Nanobody recognition of a 4'-phosphopantetheinyl transferase domain-containing protein from Umbelopsis

Target sequence: MLLGIGVDIVHLPRIAKILTRRQNNCHLLCRRILSSKEQADFQARFPNAVKSNHTEADPNVVRFLATCWSIKEAMYKAMYPERKLTWKEVTVDRIAGGKPRAILAGQDKSIHTHISVSHDGDYAVAYAVIEKL

Starting nanobody, numbered sequentially along the chain: QVKLQESGGGLVQPGESLTLSCAVSVRDFRKYFVGWYRQAPGKQREMVASIITKSLIPYLDSVKGRFTVSRDNTKNTVKLQMNSLKPEDTAIYYCNAGPLDPFDDENYWGQGTQVTVSS

Predicted starting complex, target first:
Amino acid sequence: MLLGIGVDIVHLPRIAKILTRRQNNCHLLCRRILSSKEQADFQARFPNAVKSNHTEADPNVVRFLATCWSIKEAMYKAMYPERKLTWKEVTVDRIAGGKPRAILAGQDKSIHTHISVSHDGDYAVAYAVIEKL
Amino acid sequence: QVKLQESGGGLVQPGESLTLSCAVSVRDFRKYFVGWYRQAPGKQREMVASIITKSLIPYLDSVKGRFTVSRDNTKNTVKLQMNSLKPEDTAIYYCNAGPLDPFDDENYWGQGTQVTVSS
Repeated sequence: MLLGIGVDIVHLPRIAKILTRRQNNCHLLCRRILSSKEQADFQARFPNAVKSNHTEADPNVVRFLATCWSIKEAMYKAMYPERKLTWKEVTVDRIAGGKPRAILAGQDKSIHTHISVSHDGDYAVAYAVIEKL
Repeated sequence: QVKLQESGGGLVQPGESLTLSCAVSVRDFRKYFVGWYRQAPGKQREMVASIITKSLIPYLDSVKGRFTVSRDNTKNTVKLQMNSLKPEDTAIYYCNAGPLDPFDDENYWGQGTQVTVSS
């Protein structure tokens, strides 16, 4: 049974500005939008990004955070209004060479999520389909 | 496979210019962000300039106004024009490419080219 569909579009330059506008903005954004697992993964991948509040935006950091942002927004839209997801309830799982997955907090194994992400120019798009089997 | 080959490094005097070039061997070059990093002796590798998108081209603060990064999608090349070179710019310069697909974590690096600005 299809529970919902969501789509979100993110402007990459806007994410880059958020990260570099003020000291500690990268740290604050990570704490706001990433689950505990994602924060640990982010710290392992980008150990210096939290300490750096430069005007320079590392492409890998921008991509990581923009992708997480867009997927979580798409997931929220797919479950709204039945379930109002928080940022921390969704964990984006990265599989080498595979499609992205979004893992919902909880134990309902009948809920299945399907994620796709695309990029063109300055934009990233995330698409979420959520079903109950 | 993605292969990157830098050229254009050398020894110059302060105030002179150099152009670094990087040939990127890949099937769909447009699907990659590209840029330049450098590493001076005893320091961490740092981003100098990156072309993430057409509208998002960050530069290291200390090189803004002196360095210009560009790419040619028909020739699969990345260039770094370095003007008004200073002794502090002495480093090994690395060409970098990575896929725009955020779930492909591969980053590709060249062998590096030495830039030395005499004091």

All structures and binding effects described here are computed predictions, which only experiments could confirm.

Mutant 1. The edit E106R reversed a charge in CDR3 of the starting nanobody, where the glutamate had made no lasting contact with the target. The mutant ranked higher and became the current lead. The new arginine only grazed target R63, and the backbone hydrogen bond from binder D101 to that residue was lost, so the contacts did not explain the gain. One possibility is that replacing an acid in a loop already carrying D101, D104 and D105 eased repulsion within the loop.

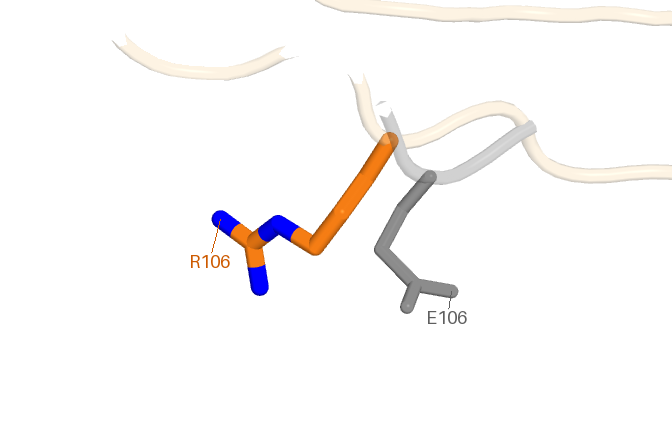
The E106R site, with the old side chain in gray and the new one in orange; target residues, blue in the close-ups, lie too far away to be drawn here. Dashes in these pictures mark polar contacts in a single prediction; a bond that most other predictions lack is treated as absent in the text.

Mutant 2. In CDR2, P58L exchanged a proline that rested against target A57 for a larger, more flexible hydrocarbon side chain. Predicted binding was essentially unchanged, and the current lead was kept. Leucine reached target P59 as well as A57. Elsewhere, binder D101 regained its backbone hydrogen bond to target R63 while binder D104 lost its own, and binder M47 left target E56. The site appeared to accept another nonpolar residue, with gains and losses roughly cancelling.

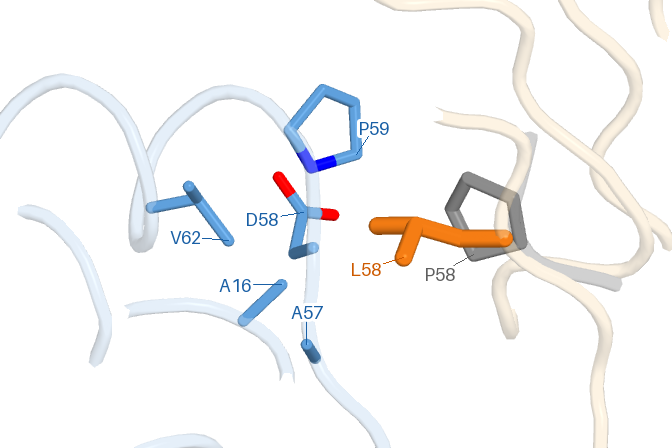
P58L beside target A16, A57, D58, P59 and V62.

Mutant 3. N96G removed the side chain from an asparagine at the base of CDR3 that had no persistent contact with the target. This edit was computed to be unfavorable and was dropped. Glycine made no contact either, but two framework residues suffered: binder Y37 lost its hydrogen bond to target D58, and M47 lost its contact with target E56. The effect was probably indirect, since glycine frees the backbone and may have loosened the support for the loop and the adjacent framework surface.

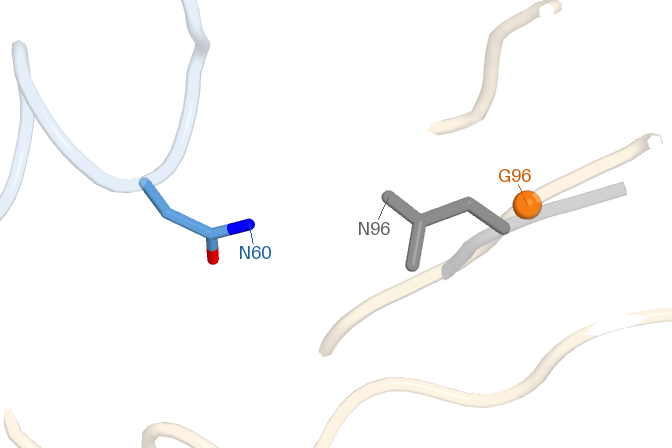
N96G and the nearby target residue N60.

Mutant 4. P58Q placed a polar amide at the CDR2 position where proline lay against target A57. The mutant ranked far below the current lead and was discarded. It gave no reliable model of the complex, so no new contacts could be assigned. Because leucine had been tolerated, loss of the proline ring alone was an unlikely cause. More plausibly, the site needed a nonpolar group, as an amide pays to shed its water and gets little back from an alanine methyl.

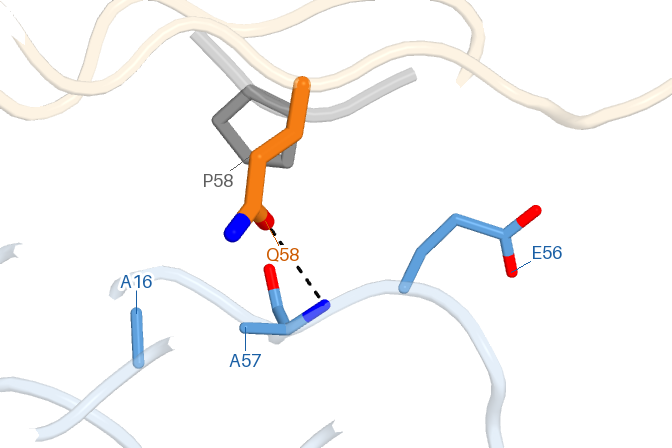
P58Q with target A16, E56 and A57.

Mutant 5. F33Y added a hydroxyl to the CDR1 phenylalanine, whose ring sat against target P59, N60 and R63. Predicted binding was weaker, and phenylalanine was retained. Tyrosine still lay against P59 and R63 and formed hydrogen bonds to N60 and R63. Binder D101 also gained backbone hydrogen bonds to target R63 and H119, and binder Q44 met target N48. However, binder P102 lost its contacts with target T67 and V117 and its backbone hydrogen bond to target R94. Accommodating the hydroxyl may have displaced CDR3, at a cost that the new bonds did not repay.

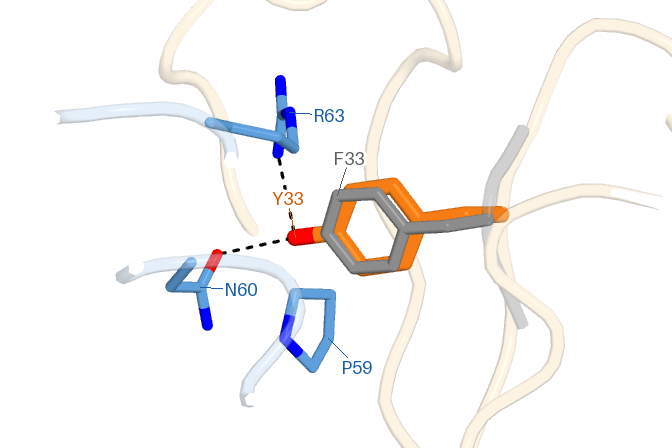
F33Y among target P59, N60 and R63.

Mutant 6. The CDR3 leucine that leaned on target H119 was replaced with a larger aromatic residue in L100Y. The edit was computed to be strongly unfavorable and was not kept. No binding arrangement could be modelled with confidence. Although tyrosine can stack with histidine, the result suggested that the space here suited the particular shape of leucine and could not readily take a long, rigid ring.

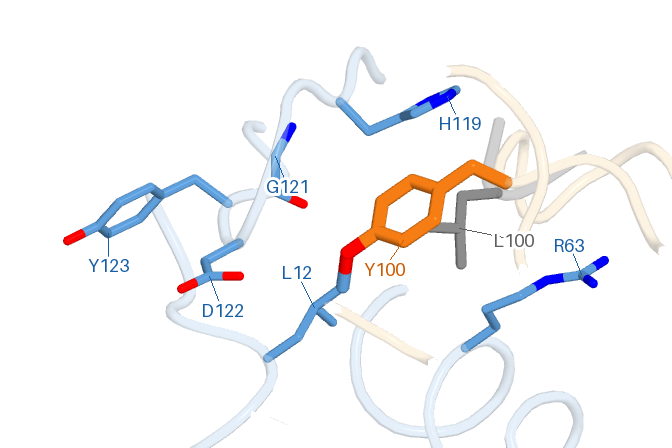
L100Y surrounded by target L12, R63, H119, G121, D122 and Y123.

Mutant 7. G98K introduced a long, positively charged side chain in CDR3, at a glycine that had only brushed target R63. The mutant ranked much lower, leaving the current lead in place. The placement of the nanobody became too uncertain to yield contacts. Lysine could have crowded and repelled R63, or the loop may have needed a backbone shape that glycine adopts most easily.

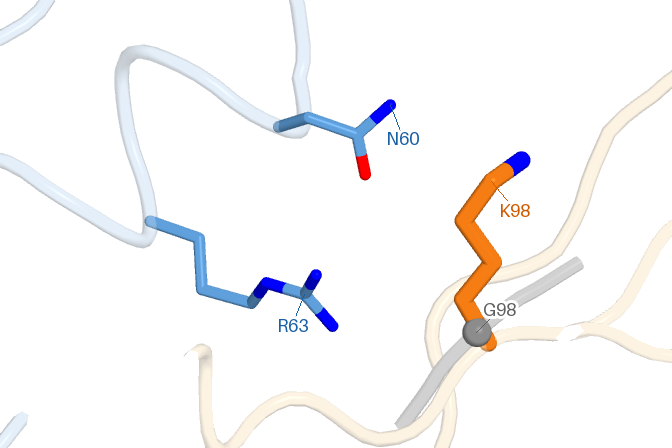
G98K near target N60 and R63.

Mutant 8. In CDR2, L56F enlarged a leucine that nestled against L12, P13 and A16 on a target helix. Relative to the current lead, predicted binding was weaker, so leucine stayed. Phenylalanine kept P13 and A16 but no longer reached L12. Binder T53 lost contact with target G121, and binder P102 lost its contact with target T67 and its backbone hydrogen bond to target R94. New contacts from binder Y37, Q44 and D101 evidently did not compensate. The flat ring probably fitted this nonpolar patch less well than a branched aliphatic group and shifted the nanobody.

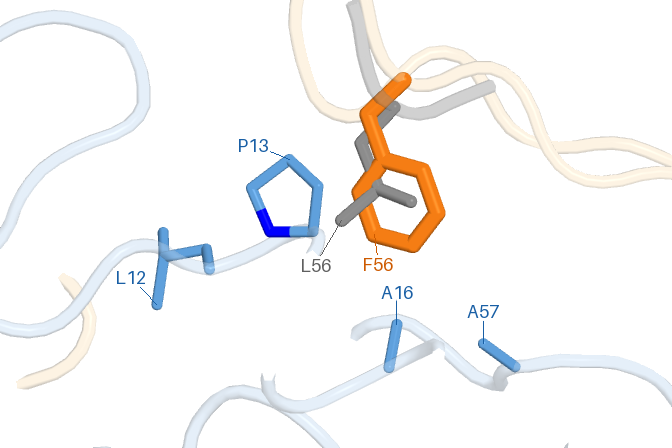
L56F facing target L12, P13, A16 and A57.

Mutant 9. K54D reversed the charge of a CDR2 lysine that had made only glancing contact with target D122. The ranking hardly moved, and the edit was not adopted. Aspartate formed no stable contact with the target. Losing a positive charge near D122 might have been expected to hurt, but this side chain was probably too exposed to water for its charge to matter much.

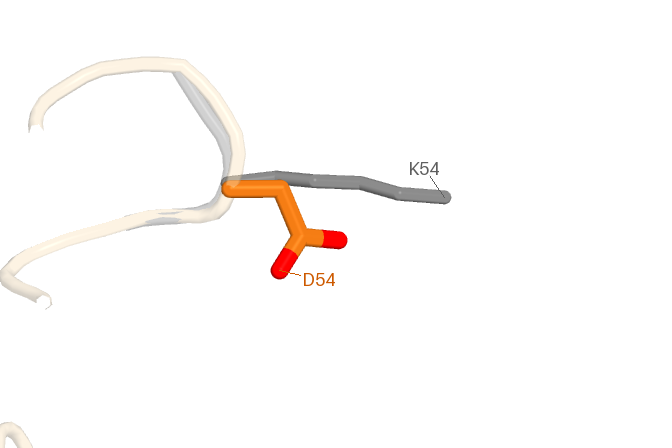
The K54D site, with no target residue near enough to be drawn.

Mutant 10. F103S put a small polar residue in CDR3, where phenylalanine had pressed against target K99, P100 and V117. The edit was computed to be favorable, and this mutant, carrying E106R and F103S, became the current lead. Serine made only light contact with target R94, G97, G98, K99, P100 and V117. In the binder framework, Y37 settled against target D58, and Q44 and the backbone of R45 engaged target N48, the latter through a hydrogen bond. Binder T53 lost target G121. The bulky ring may have propped the nanobody away from the target, so that removing it let the framework sit closer.

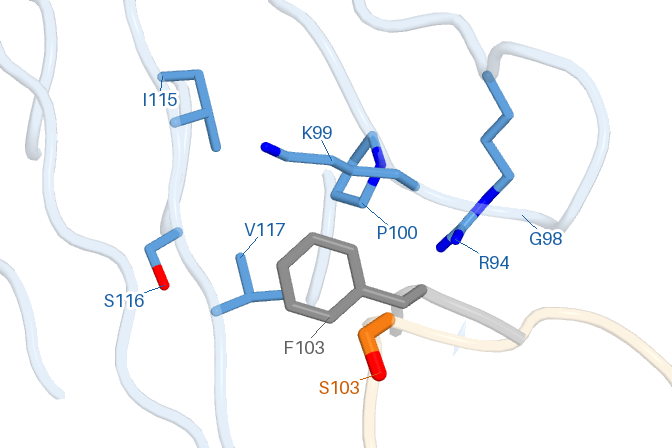
F103S beside target R94, G98, K99, P100, I115, S116 and V117.

Mutant 11. F33Y was tested again, now with serine at binder position 103 and the CDR1 phenylalanine still lying against target P59, N60 and R63. Predicted binding was much weaker than for the current lead, and the edit was rejected. This time no dependable model of the complex emerged. Tyrosine had now been unfavorable in both backgrounds, which suggested that this site had little room for a hydroxyl at the tip of the ring.

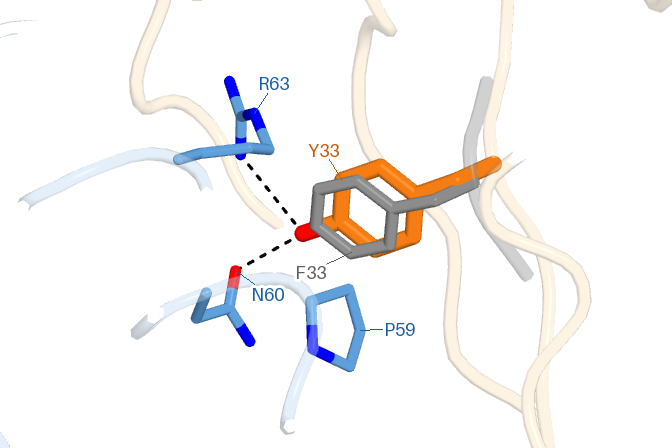
F33Y in the S103 background, with target P59, N60 and R63.

Mutant 12. L100I swapped the CDR3 leucine in contact with target H119 for its isomer. The mutant ranked far lower and was set aside. Isoleucine still touched H119, and binder S103 even gained a backbone hydrogen bond to target R94, so the contacts did not account for the drop. Isoleucine branches closer to the backbone and may have strained the loop. Together with the tyrosine result, this implied that the position depended on side-chain shape and that hydrophobicity alone was insufficient.

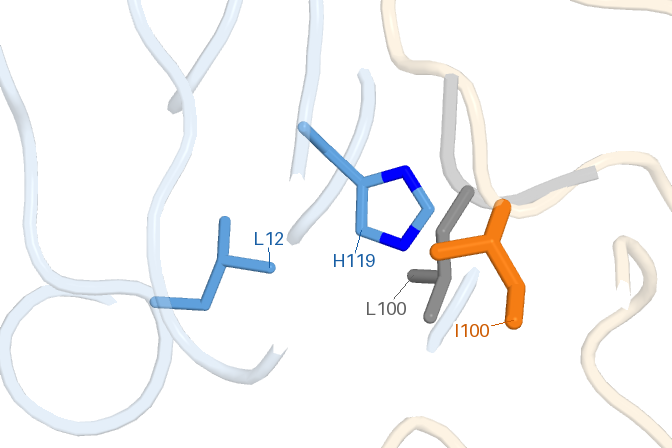
L100I next to target L12 and H119.

Mutant 13. K54E placed a glutamate at the CDR2 lysine, which in the current lead had no sustained contact with the target. The edit was computed to be about neutral, and lysine remained. Glutamate likewise found no partner, while binder L60 lost its contact with target E56. The similar results for lysine, aspartate and glutamate were consistent with a position that contributed little to recognition.

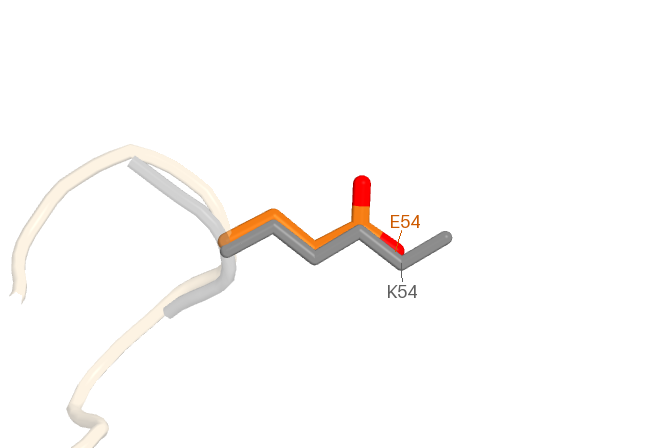
The K54E site, where no target residue lies close enough to be shown.

Mutant 14. D101M gave CDR3 a flexible nonpolar side chain in place of an aspartate that had skimmed target R63, V117, S118 and H119. The mutant ranked about level with the current lead and was not carried forward. Methionine lay against target V117, S118, H119 and A124. Binder K31 gained contact with H119, including a hydrogen bond to its backbone, and binder T53 reached target L12. Meanwhile, binder Q44 and R45 let go of target N48, and binder L60 left target E56. A closer fit at the loops seemed to have been offset by a looser one at the framework.

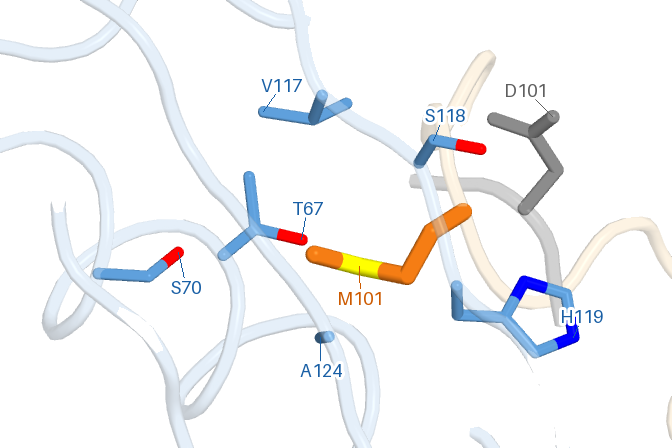
D101M with target T67, S70, V117, S118, H119 and A124.

Mutant 15. In CDR2, I52M substituted a longer, unbranched side chain for an isoleucine that touched only target P59. Predicted binding was stronger, and the mutant took over as the current lead. Methionine kept P59 and extended to target V62 and R63. Binder Y37 gained a hydrogen bond to target N60, binder M47 met target D58, and the backbone of binder S103 bonded to target R94, although binder L56 lost target P13. The flexible chain probably filled space along the target helix that isoleucine could not reach, without disturbing its neighbors much.

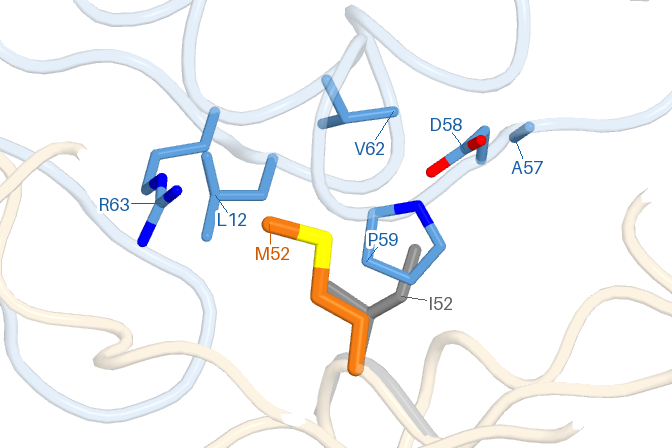
I52M alongside target L12, A57, D58, P59, V62 and R63.

The best design overall was mutant 15, which combined E106R, F103S and I52M. It ranked far higher than the starting nanobody, and its interface was predicted with confidence.

Final sequence: QVKLQESGGGLVQPGESLTLSCAVSVRDFRKYFVGWYRQAPGKQREMVASIMTKSLIPYLDSVKGRFTVSRDNTKNTVKLQMNSLKPEDTAIYYCNAGPLDPSDDRNYWGQGTQVTVSS

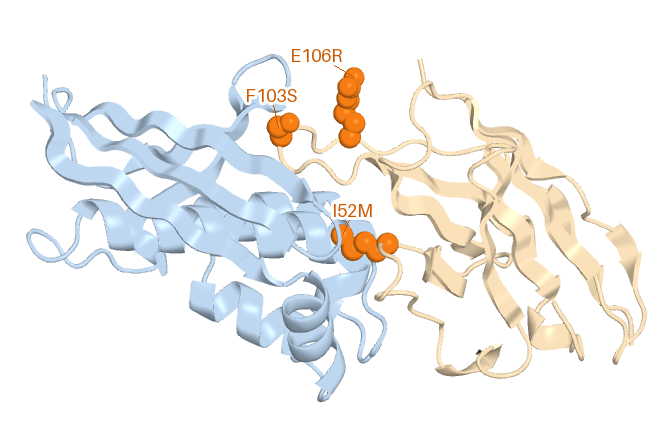
The final complex, with the target in pale blue, the nanobody in pale orange and the side chains that differ from the start as orange spheres.

Taken together, the predictions favored a binder that covered the target helix bearing P59, N60, V62 and R63 with well-fitted nonpolar side chains, namely phenylalanine at position 33 and methionine at 52. They also favored leucine at binder position 56 against target L12 and A16, leucine at 100 against target H119, and proline or leucine at 58 against target A57.

Polar contacts surrounded this core in the final model. The CDR3 backbone bonded to target R63 and R94, with binder P102 resting on target T67 and V117 to H119, and binder D105 formed salt bridges with target R45 and R94. Binder Y37, N96 and N107 bonded to target N60, binder T53 and S55 to target D122, and binder Q44 and R45 to target N48. Of these binder residues, only N96 was varied, so the value of the others was inferred from the model alone.

Within CDR3, the predictions favored keeping N96 and G98, and preferred a small serine to phenylalanine at 103 and arginine to glutamate at 106. Positions 54 and 101 tolerated the replacements tried. The choices to avoid for predicted binding were tyrosine at 33, phenylalanine at 56, glutamine at 58, glycine at 96, lysine at 98, and tyrosine or isoleucine at 100. Extra bulk or new hydrogen bonds did not by themselves improve the ranking, and the predictions appeared to favor side chains that let the loops and framework sit against the target together.